The nanobody covered a largely helical surface of ubiquitin-conjugating enzyme E2 W, near the enzyme's N-terminus, where exposed hydrophobic side chains lay among polar and charged ones.

Target sequence: MASMQKRLQKELLALQNDPPPGMTLNEKSVQNSITQWIVDMEGAPGTLYEGEKFQLLFKFSSRYPFDSPQVMFTGDNIPVHPHVYSNGHICLSILTEDWSPALSVQSVCLSIISMLSSCKEKMIHVDATIVNLVAEDSPTEKMSTLIIQSLNFNF

Starting nanobody sequence: QVQLVESGGGSVQPGESLRLSCQASGRIFSELDMAWYRQAPGKQRELVARISTGGLALYGDSAWGRFTISRDNTRNTVYLQMTSLNVEDTAVYYCNGDDVRAPRPADRKDYWGRGTQVTVSS

Backbone model:
Amino acid sequence: MASMQKRLQKELLALQNDPPPGMTLNEKSVQNSITQWIVDMEGAPGTLYEGEKFQLLFKFSSRYPFDSPQVMFTGDNIPVHPHVYSNGHICLSILTEDWSPALSVQSVCLSIISMLSSCKEKMIHVDATIVNLVAEDSPTEKMSTLIIQSLNFNF
Amino acid sequence: QVQLVESGGGSVQPGESLRLSCQASGRIFSELDMAWYRQAPGKQRELVARISTGGLALYGDSAWGRFTISRDNTRNTVYLQMTSLNVEDTAVYYCNGDDVRAPRPADRKDYWGRGTQVTVSS
Repeated sequence: MASMQKRLQKELLALQNDPPPGMTLNEKSVQNSITQWIVDMEGAPGTLYEGEKFQLLFKFSSRYPFDSPQVMFTGDNIPVHPHVYSNGHICLSILTEDWSPALSVQSVCLSIISMLSSCKEKMIHVDATIVNLVAEDSPTEKMSTLIIQSLNFNF
Repeated sequence: QVQLVESGGGSVQPGESLRLSCQASGRIFSELDMAWYRQAPGKQRELVARISTGGLALYGDSAWGRFTISRDNTRNTVYLQMTSLNVEDTAVYYCNGDDVRAPRPADRKDYWGRGTQVTVSS
């Protein structure tokens, strides 16, 4: 608990000093709970998401940074992207099997910016609700790939 | 133009407490992120605590669990409550104000007080 909170203090100071491009920490969310953060972000210029505004929700367990942060898009505008579920969950390997305590919230933010900025065509995530009701909280895309392919989505 | 004046420094024994105050002149205090830094002889200046315009308080490693930063926008004052002081806390403590109204960091002005001495000795 104390070492997790001390790590979060250092990361919050780093975010204030060197915020990822287009991202702003919602300070009221941190004041309400140091273990649940809202980060506002804007889509990068020259990308399909230019001028769009999104919110990220970060949740931290008491074992952070040994556990990864739980990260999802939240709020009124969830981006349409092949690696983003309609409920806001994000399919990135650094949030699961590739997480390391050497990574940070800043690393995750930069990866999410890169994920959005590399998108060539906005497509829905193919997790159709009839297939993934139990797995909607899962960050992996593999189950949706196996079953959604039979639903004939155009990609 | 903002002038920052620290007060409350002095000599205390280990384990004792001190409260530092920093009063700002001018009307833009509520637009400043405020901070306390300290510098001991022969060491680099280090961040002790920072409090945003909205009241989010963050602490450096040396202050964690022992010090509390607070602000009173009606009095244009920022405080540092220091407890469980030890000899390694001996330093000049500086008040800092960072004008965060400018969107780019290179365009921001910051302001410094002249410092107040804190000495912890038995």

Residues are numbered sequentially along each chain, without an antibody numbering scheme. In the starting design, the binder's CDR2 lay across target L12, L13, E27, V30 and Q31, while framework residues met target Q5, K6, Q9, K10 and L13. All structures and binding effects described here were computed, and none was measured. Each mutant was built on and compared with the best design so far, called the reference.

## Mutant 1: L58H

The edit L58H replaced a CDR2 leucine that rested against target L12 and L13. The mutant ranked far lower than the reference, and no reliable pose was found for it. Histidine is flat and polar, and probably made a poor partner for two aliphatic side chains.

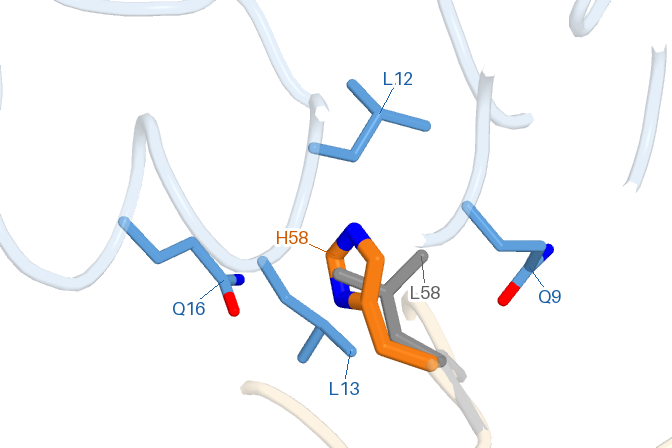
L58H on the reference pose near target Q9, L12, L13 and Q16, with the old side chain gray, the new one orange and target residues blue. Dashes in these pictures mark polar contacts in a single prediction; only those that persist from model to model count as bonds in the text.

## Mutant 2: E31D, L58N, A102G

L58N changed the same leucine, while E31D in CDR1 and A102G in CDR3 altered binder residues with no lasting target contact. Together they ranked far lower, leaving the binder's placement uncertain. Setting a polar amide against target L12 and L13 was the likeliest cause, although the other edits could have contributed.

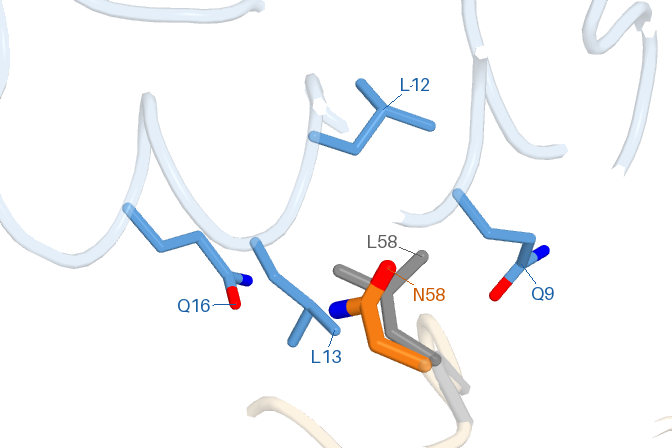
L58N on the reference pose, with target Q9, L12, L13 and Q16.

## Mutant 3: G54S, Y59F

Both edits fell in CDR2, where G54 made a backbone hydrogen bond to target Q31 and Y59 made one to target Q9. This mutant ranked higher and became the reference.

S54 kept the bond to Q31 and added one to target E27, while F59 retained the bond to Q9, which did not need the tyrosine hydroxyl. The binder's G55 lost its backbone bond to Q31. A small hydroxyl donor suits a carboxylate and may explain the gain, but neither edit was tested alone.

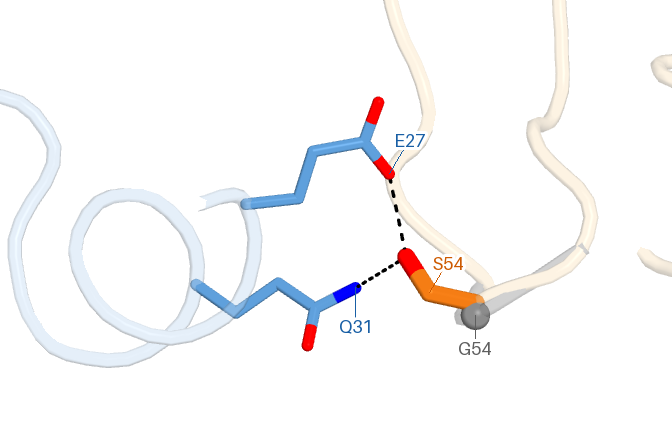
G54S with target E27 and Q31.

## Mutant 4: L56E, L58V

Two CDR2 leucines were exchanged: L56, which lay against target E27, V30 and Q31, and L58, which covered target L12 and L13. The pair ranked far lower and yielded no dependable model of the complex. Glutamate would bring a negative charge close to E27, and the shorter valine might not reach the target's leucines. Either could have been responsible.

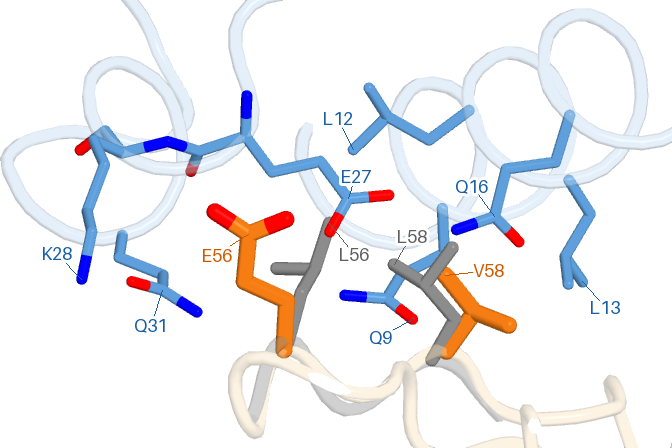
L56E and L58V on the reference pose, with target L12, L13, E27, Q31 and nearby residues.

## Mutant 5: L56Q

Here L56Q alone replaced the leucine lying against target E27, V30 and Q31. It ranked far lower, with no convincing docked arrangement. Since glutamine is neutral, charge repulsion was not needed to spoil this position. The site probably favored a nonpolar group against V30 and the methylene groups of E27 and Q31.

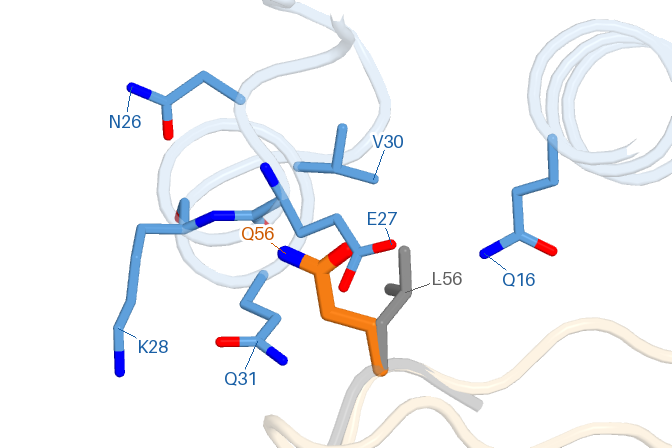
L56Q on the reference pose, with target E27, V30, Q31 and their neighbors.

## Mutant 6: S52N, G55A, L58I

The binder's S52 formed a hydrogen bond with target E27, G55 only grazed target Q31, and L58 sat on target L12 and L13. Changing all three produced a far lower rank and an unreliable pose. Isoleucine is as hydrophobic as leucine but branches nearer the backbone, so shape may have mattered. The larger side chains at 52 and 55 might equally have distorted the loop.

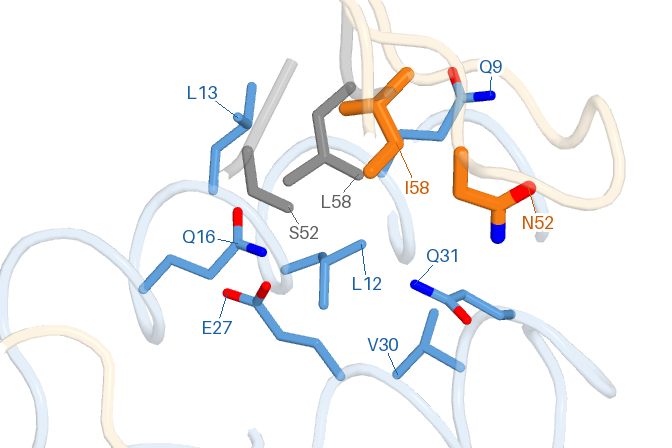
L58I and S52N, with target L12, L13, E27 and surrounding residues.

## Mutant 7: A57T, F59Y

A57T enlarged a CDR2 residue that lightly brushed target Q9, and F59Y restored tyrosine where the backbone bonded to Q9. The result ranked far lower, and the complex could not be modelled with confidence. Because the starting design had accommodated tyrosine, suspicion fell on threonine, whose branched side chain may have shifted the backbone between L56 and L58.

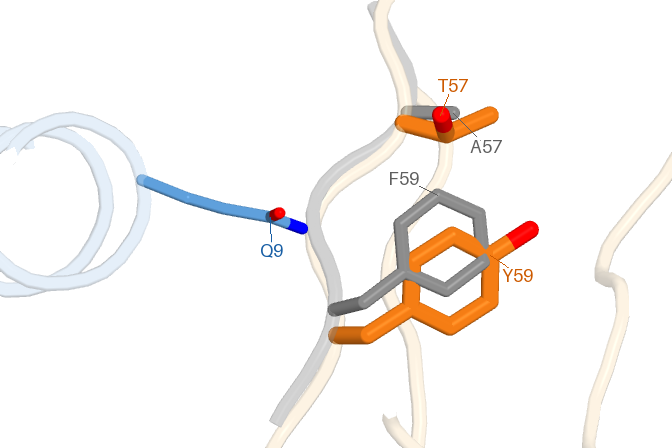
F59Y and A57T with target Q9.

## Mutant 8: R50Y

In the reference, the binder's R50 leaned on target L13. Substituting tyrosine ranked far lower and left no trustworthy pose. Arginine offers a flexible aliphatic stem with a charged tip, and a rigid aromatic ring probably could not occupy the same space.

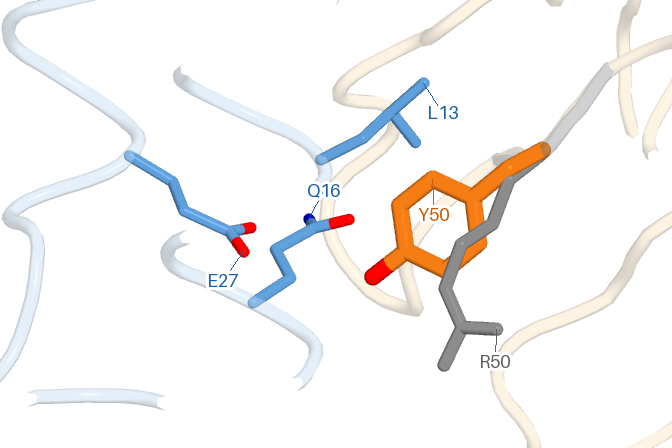
R50Y on the reference pose, with target L13, Q16 and E27.

## Mutant 9: L56H, F59L

L56H changed the leucine facing target E27, V30 and Q31, and F59L changed the residue whose backbone bonded to target Q9. This combination ranked far lower, without a settled binding mode. Leucine at 59 could in principle keep a backbone bond, so the polar ring at 56 was the more plausible cause, though it was not isolated.

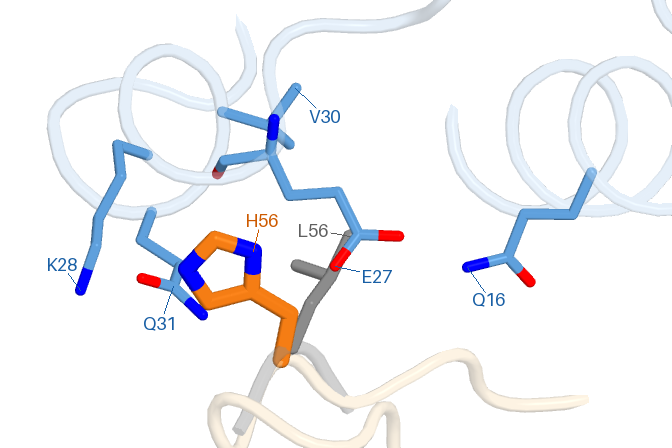
L56H on the reference pose, with target Q16, E27, K28, V30 and Q31.

## Mutant 10: A57V, P105L

Both original residues made only glancing contacts, A57 with target Q9 and the CDR3 residue P105 with target N17 and P19. The mutant ranked far lower, and its position on the target was unresolved. Such slight contacts did not explain the loss. A branched residue at 57 or the removal of proline's constraint may have altered a loop's conformation.

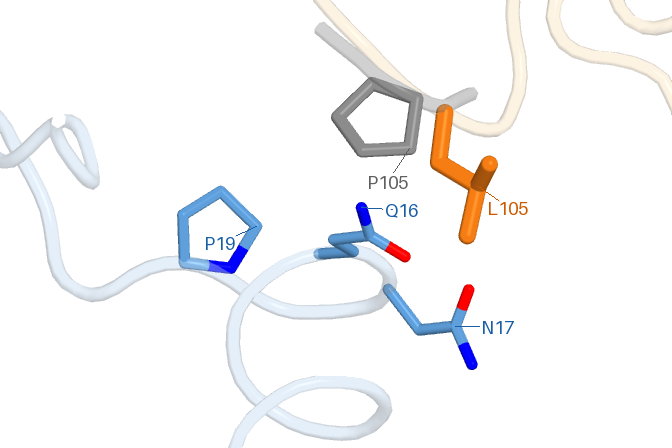
P105L on the reference pose, with target Q16, N17 and P19.

## Mutant 11: L58P

L58P put proline in place of the leucine covering target L12 and L13. A far lower rank followed, with no credible pose. Like histidine, proline probably failed to reproduce leucine's fit. It also lacks a backbone NH and could have disturbed the strand beside F59.

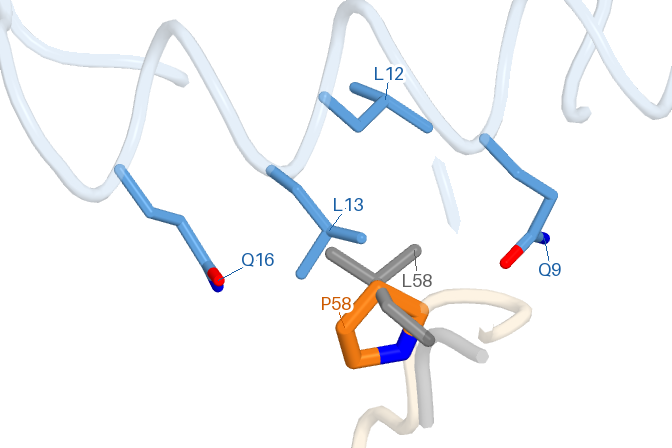
L58P on the reference pose, with target Q9, L12, L13 and Q16.

## Mutant 12: R50D

R50D reversed the charge of the binder residue resting on target L13. It ranked far lower than the reference and could not be placed reliably. Aspartate is too short to supply arginine's stem and would put a carboxylate near a hydrophobic surface. Taken with R50Y, this suggested a need for a long, flexible side chain, perhaps also a positive one.

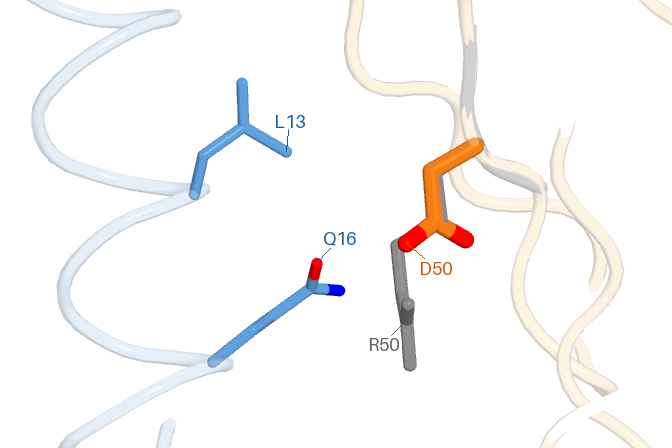
R50D on the reference pose, with target L13 and Q16.

## Mutant 13: D110S

D110S removed a negative charge from CDR3, at a residue with no persistent target contact. The mutant ranked higher, and the edit was carried forward in the new reference. S110 likewise made no steady contact, so the interface did not account for the gain. An indirect effect on loop conformation or overall charge was possible.

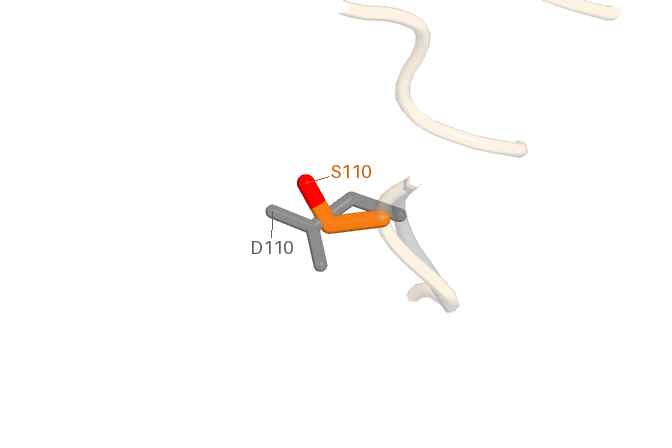
D110S, with no target residue near enough to be drawn.

## Mutant 14: L56I, L58N

Isoleucine replaced the leucine against target E27, V30 and Q31, and asparagine replaced the one against target L12 and L13. The two edits ranked far lower, giving no firm pose. L58N had also been part of mutant 2, and the loss of nonpolar contact there might have sufficed. Whether position 56 could accept isoleucine remained open.

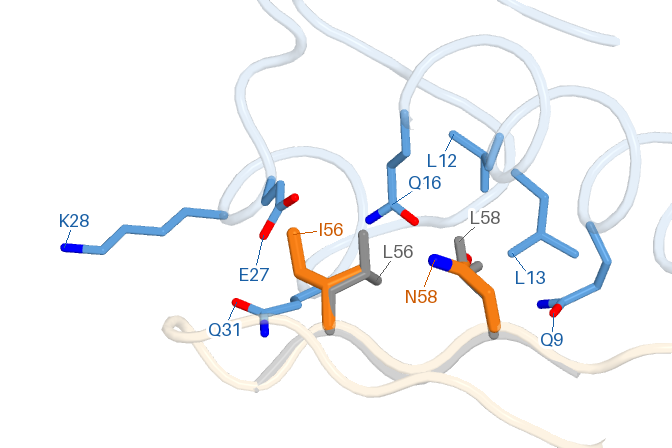
L56I and L58N on the reference pose, with target L12, L13, E27, Q31 and nearby residues.

## Mutant 15: R50D, L56S

R50D altered the residue on target L13, and L56S the residue on target E27, V30 and Q31. This mutant ranked far lower, and its docking was uncertain. R50D had already done as much alone, so little could be learned about serine, although a small polar group would be expected to leave V30 less covered.

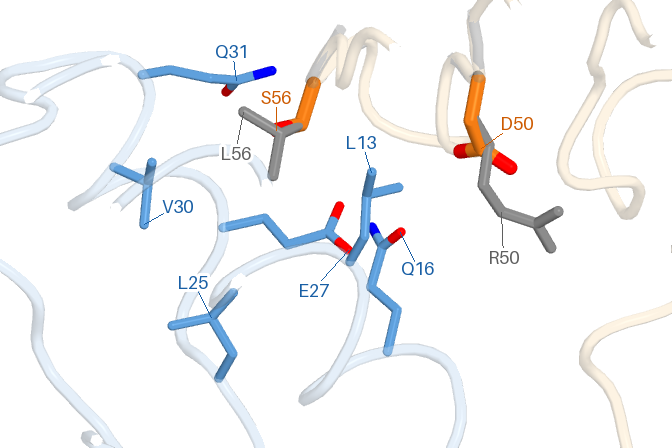
L56S and R50D on the reference pose, with target L13, Q16, L25, E27, V30 and Q31.

## Mutant 16: D33M, D98E, V100T

D33M lay in CDR1, and D98E and V100T in CDR3; none of the original residues touched the target consistently. The mutant ranked higher and took over as the reference with all three edits.

M33 now lay against target Q16, while E98 and T100 still had no steady contact. The binder's R50 gained hydrogen bonds to target Q16 and N17, R108 bonded to the backbone of Q16, and P105 lost its contact with target P19. Methionine may have supplied a flexible surface for Q16, and removing the aspartate may have freed R50 to engage the target. The gain could be assigned only to the three edits together.

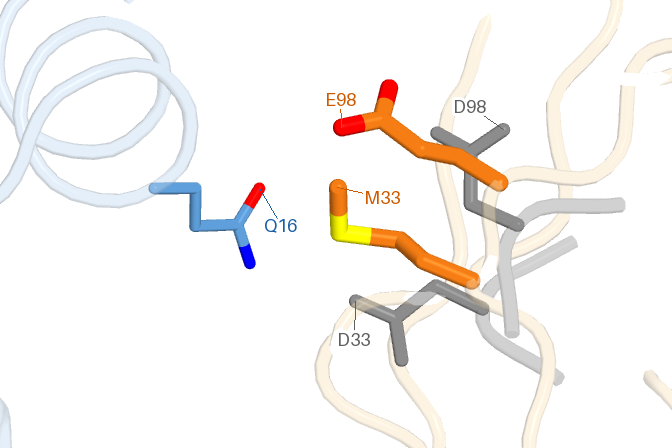
D33M and D98E with target Q16.

## Mutant 17: L56V, F59S, P105L

The binder's L56 rested on target E27, V30 and Q31, F59 bonded through its backbone to target Q9, and P105 skimmed target N17, D18 and P19. With all three replaced, the design ranked far lower and had no well-defined pose. Valine's shorter reach, the loss of the aromatic ring and a less constrained CDR3 were all possible causes.

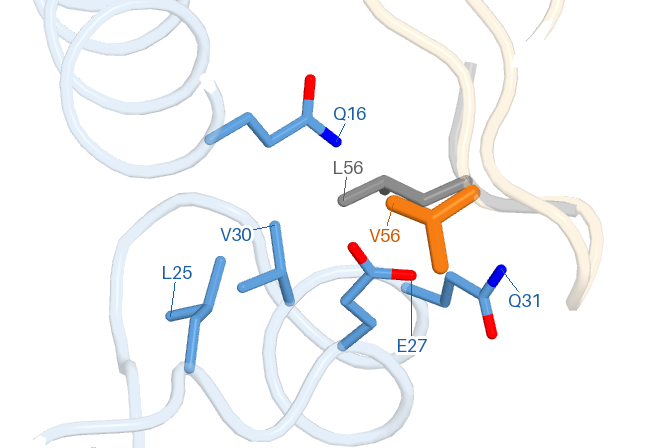
L56V on the reference pose, with target Q16, L25, E27, V30 and Q31.

## The resulting design

Mutant 16 was the best design overall. It carried D33M, G54S, Y59F, D98E, V100T and D110S, ranked far higher than the starting nanobody, and had a confidently predicted interface.

Final nanobody sequence: QVQLVESGGGSVQPGESLRLSCQASGRIFSELMMAWYRQAPGKQRELVARISTSGLALFGDSAWGRFTISRDNTRNTVYLQMTSLNVEDTAVYYCNGEDTRAPRPADRKSYWGRGTQVTVSS

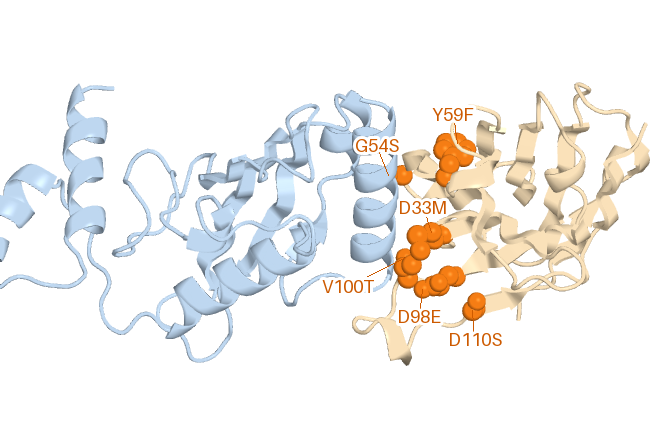
The final complex, with the target pale blue, the binder pale orange and side chains that differ from the start as orange spheres.

The predictions favored a nonpolar center, with binder L58 on target L12 and L13, binder L56 on target E27, V30 and Q31, and binder L47 also covering L13. Every mutant that changed 56 or 58 ranked far lower, although aliphatic replacements other than proline were tried only alongside other edits. Arginine was preferred at 50, where it could lie on L13 and hydrogen bond to target Q16 and N17.

Around this center, the favored design offered small hydroxyl donors, S52 and S54, to target E27, and met target Q16 with M33 and R108. Position 59 bonded to target Q9 through its backbone, with either phenylalanine or tyrosine. In the framework, D61 formed a salt bridge with target K10, and W64 covered target A2, Q5, K6 and Q9, though neither was varied.

The predictions argued against polar residues at 56 or 58, proline at 58, and tyrosine or aspartate at 50. Less directly, they discouraged branched residues at 57 and leucine at 105. They favored keeping the central side chains intact and adding contacts at the edge of the site, around target E27 and Q16.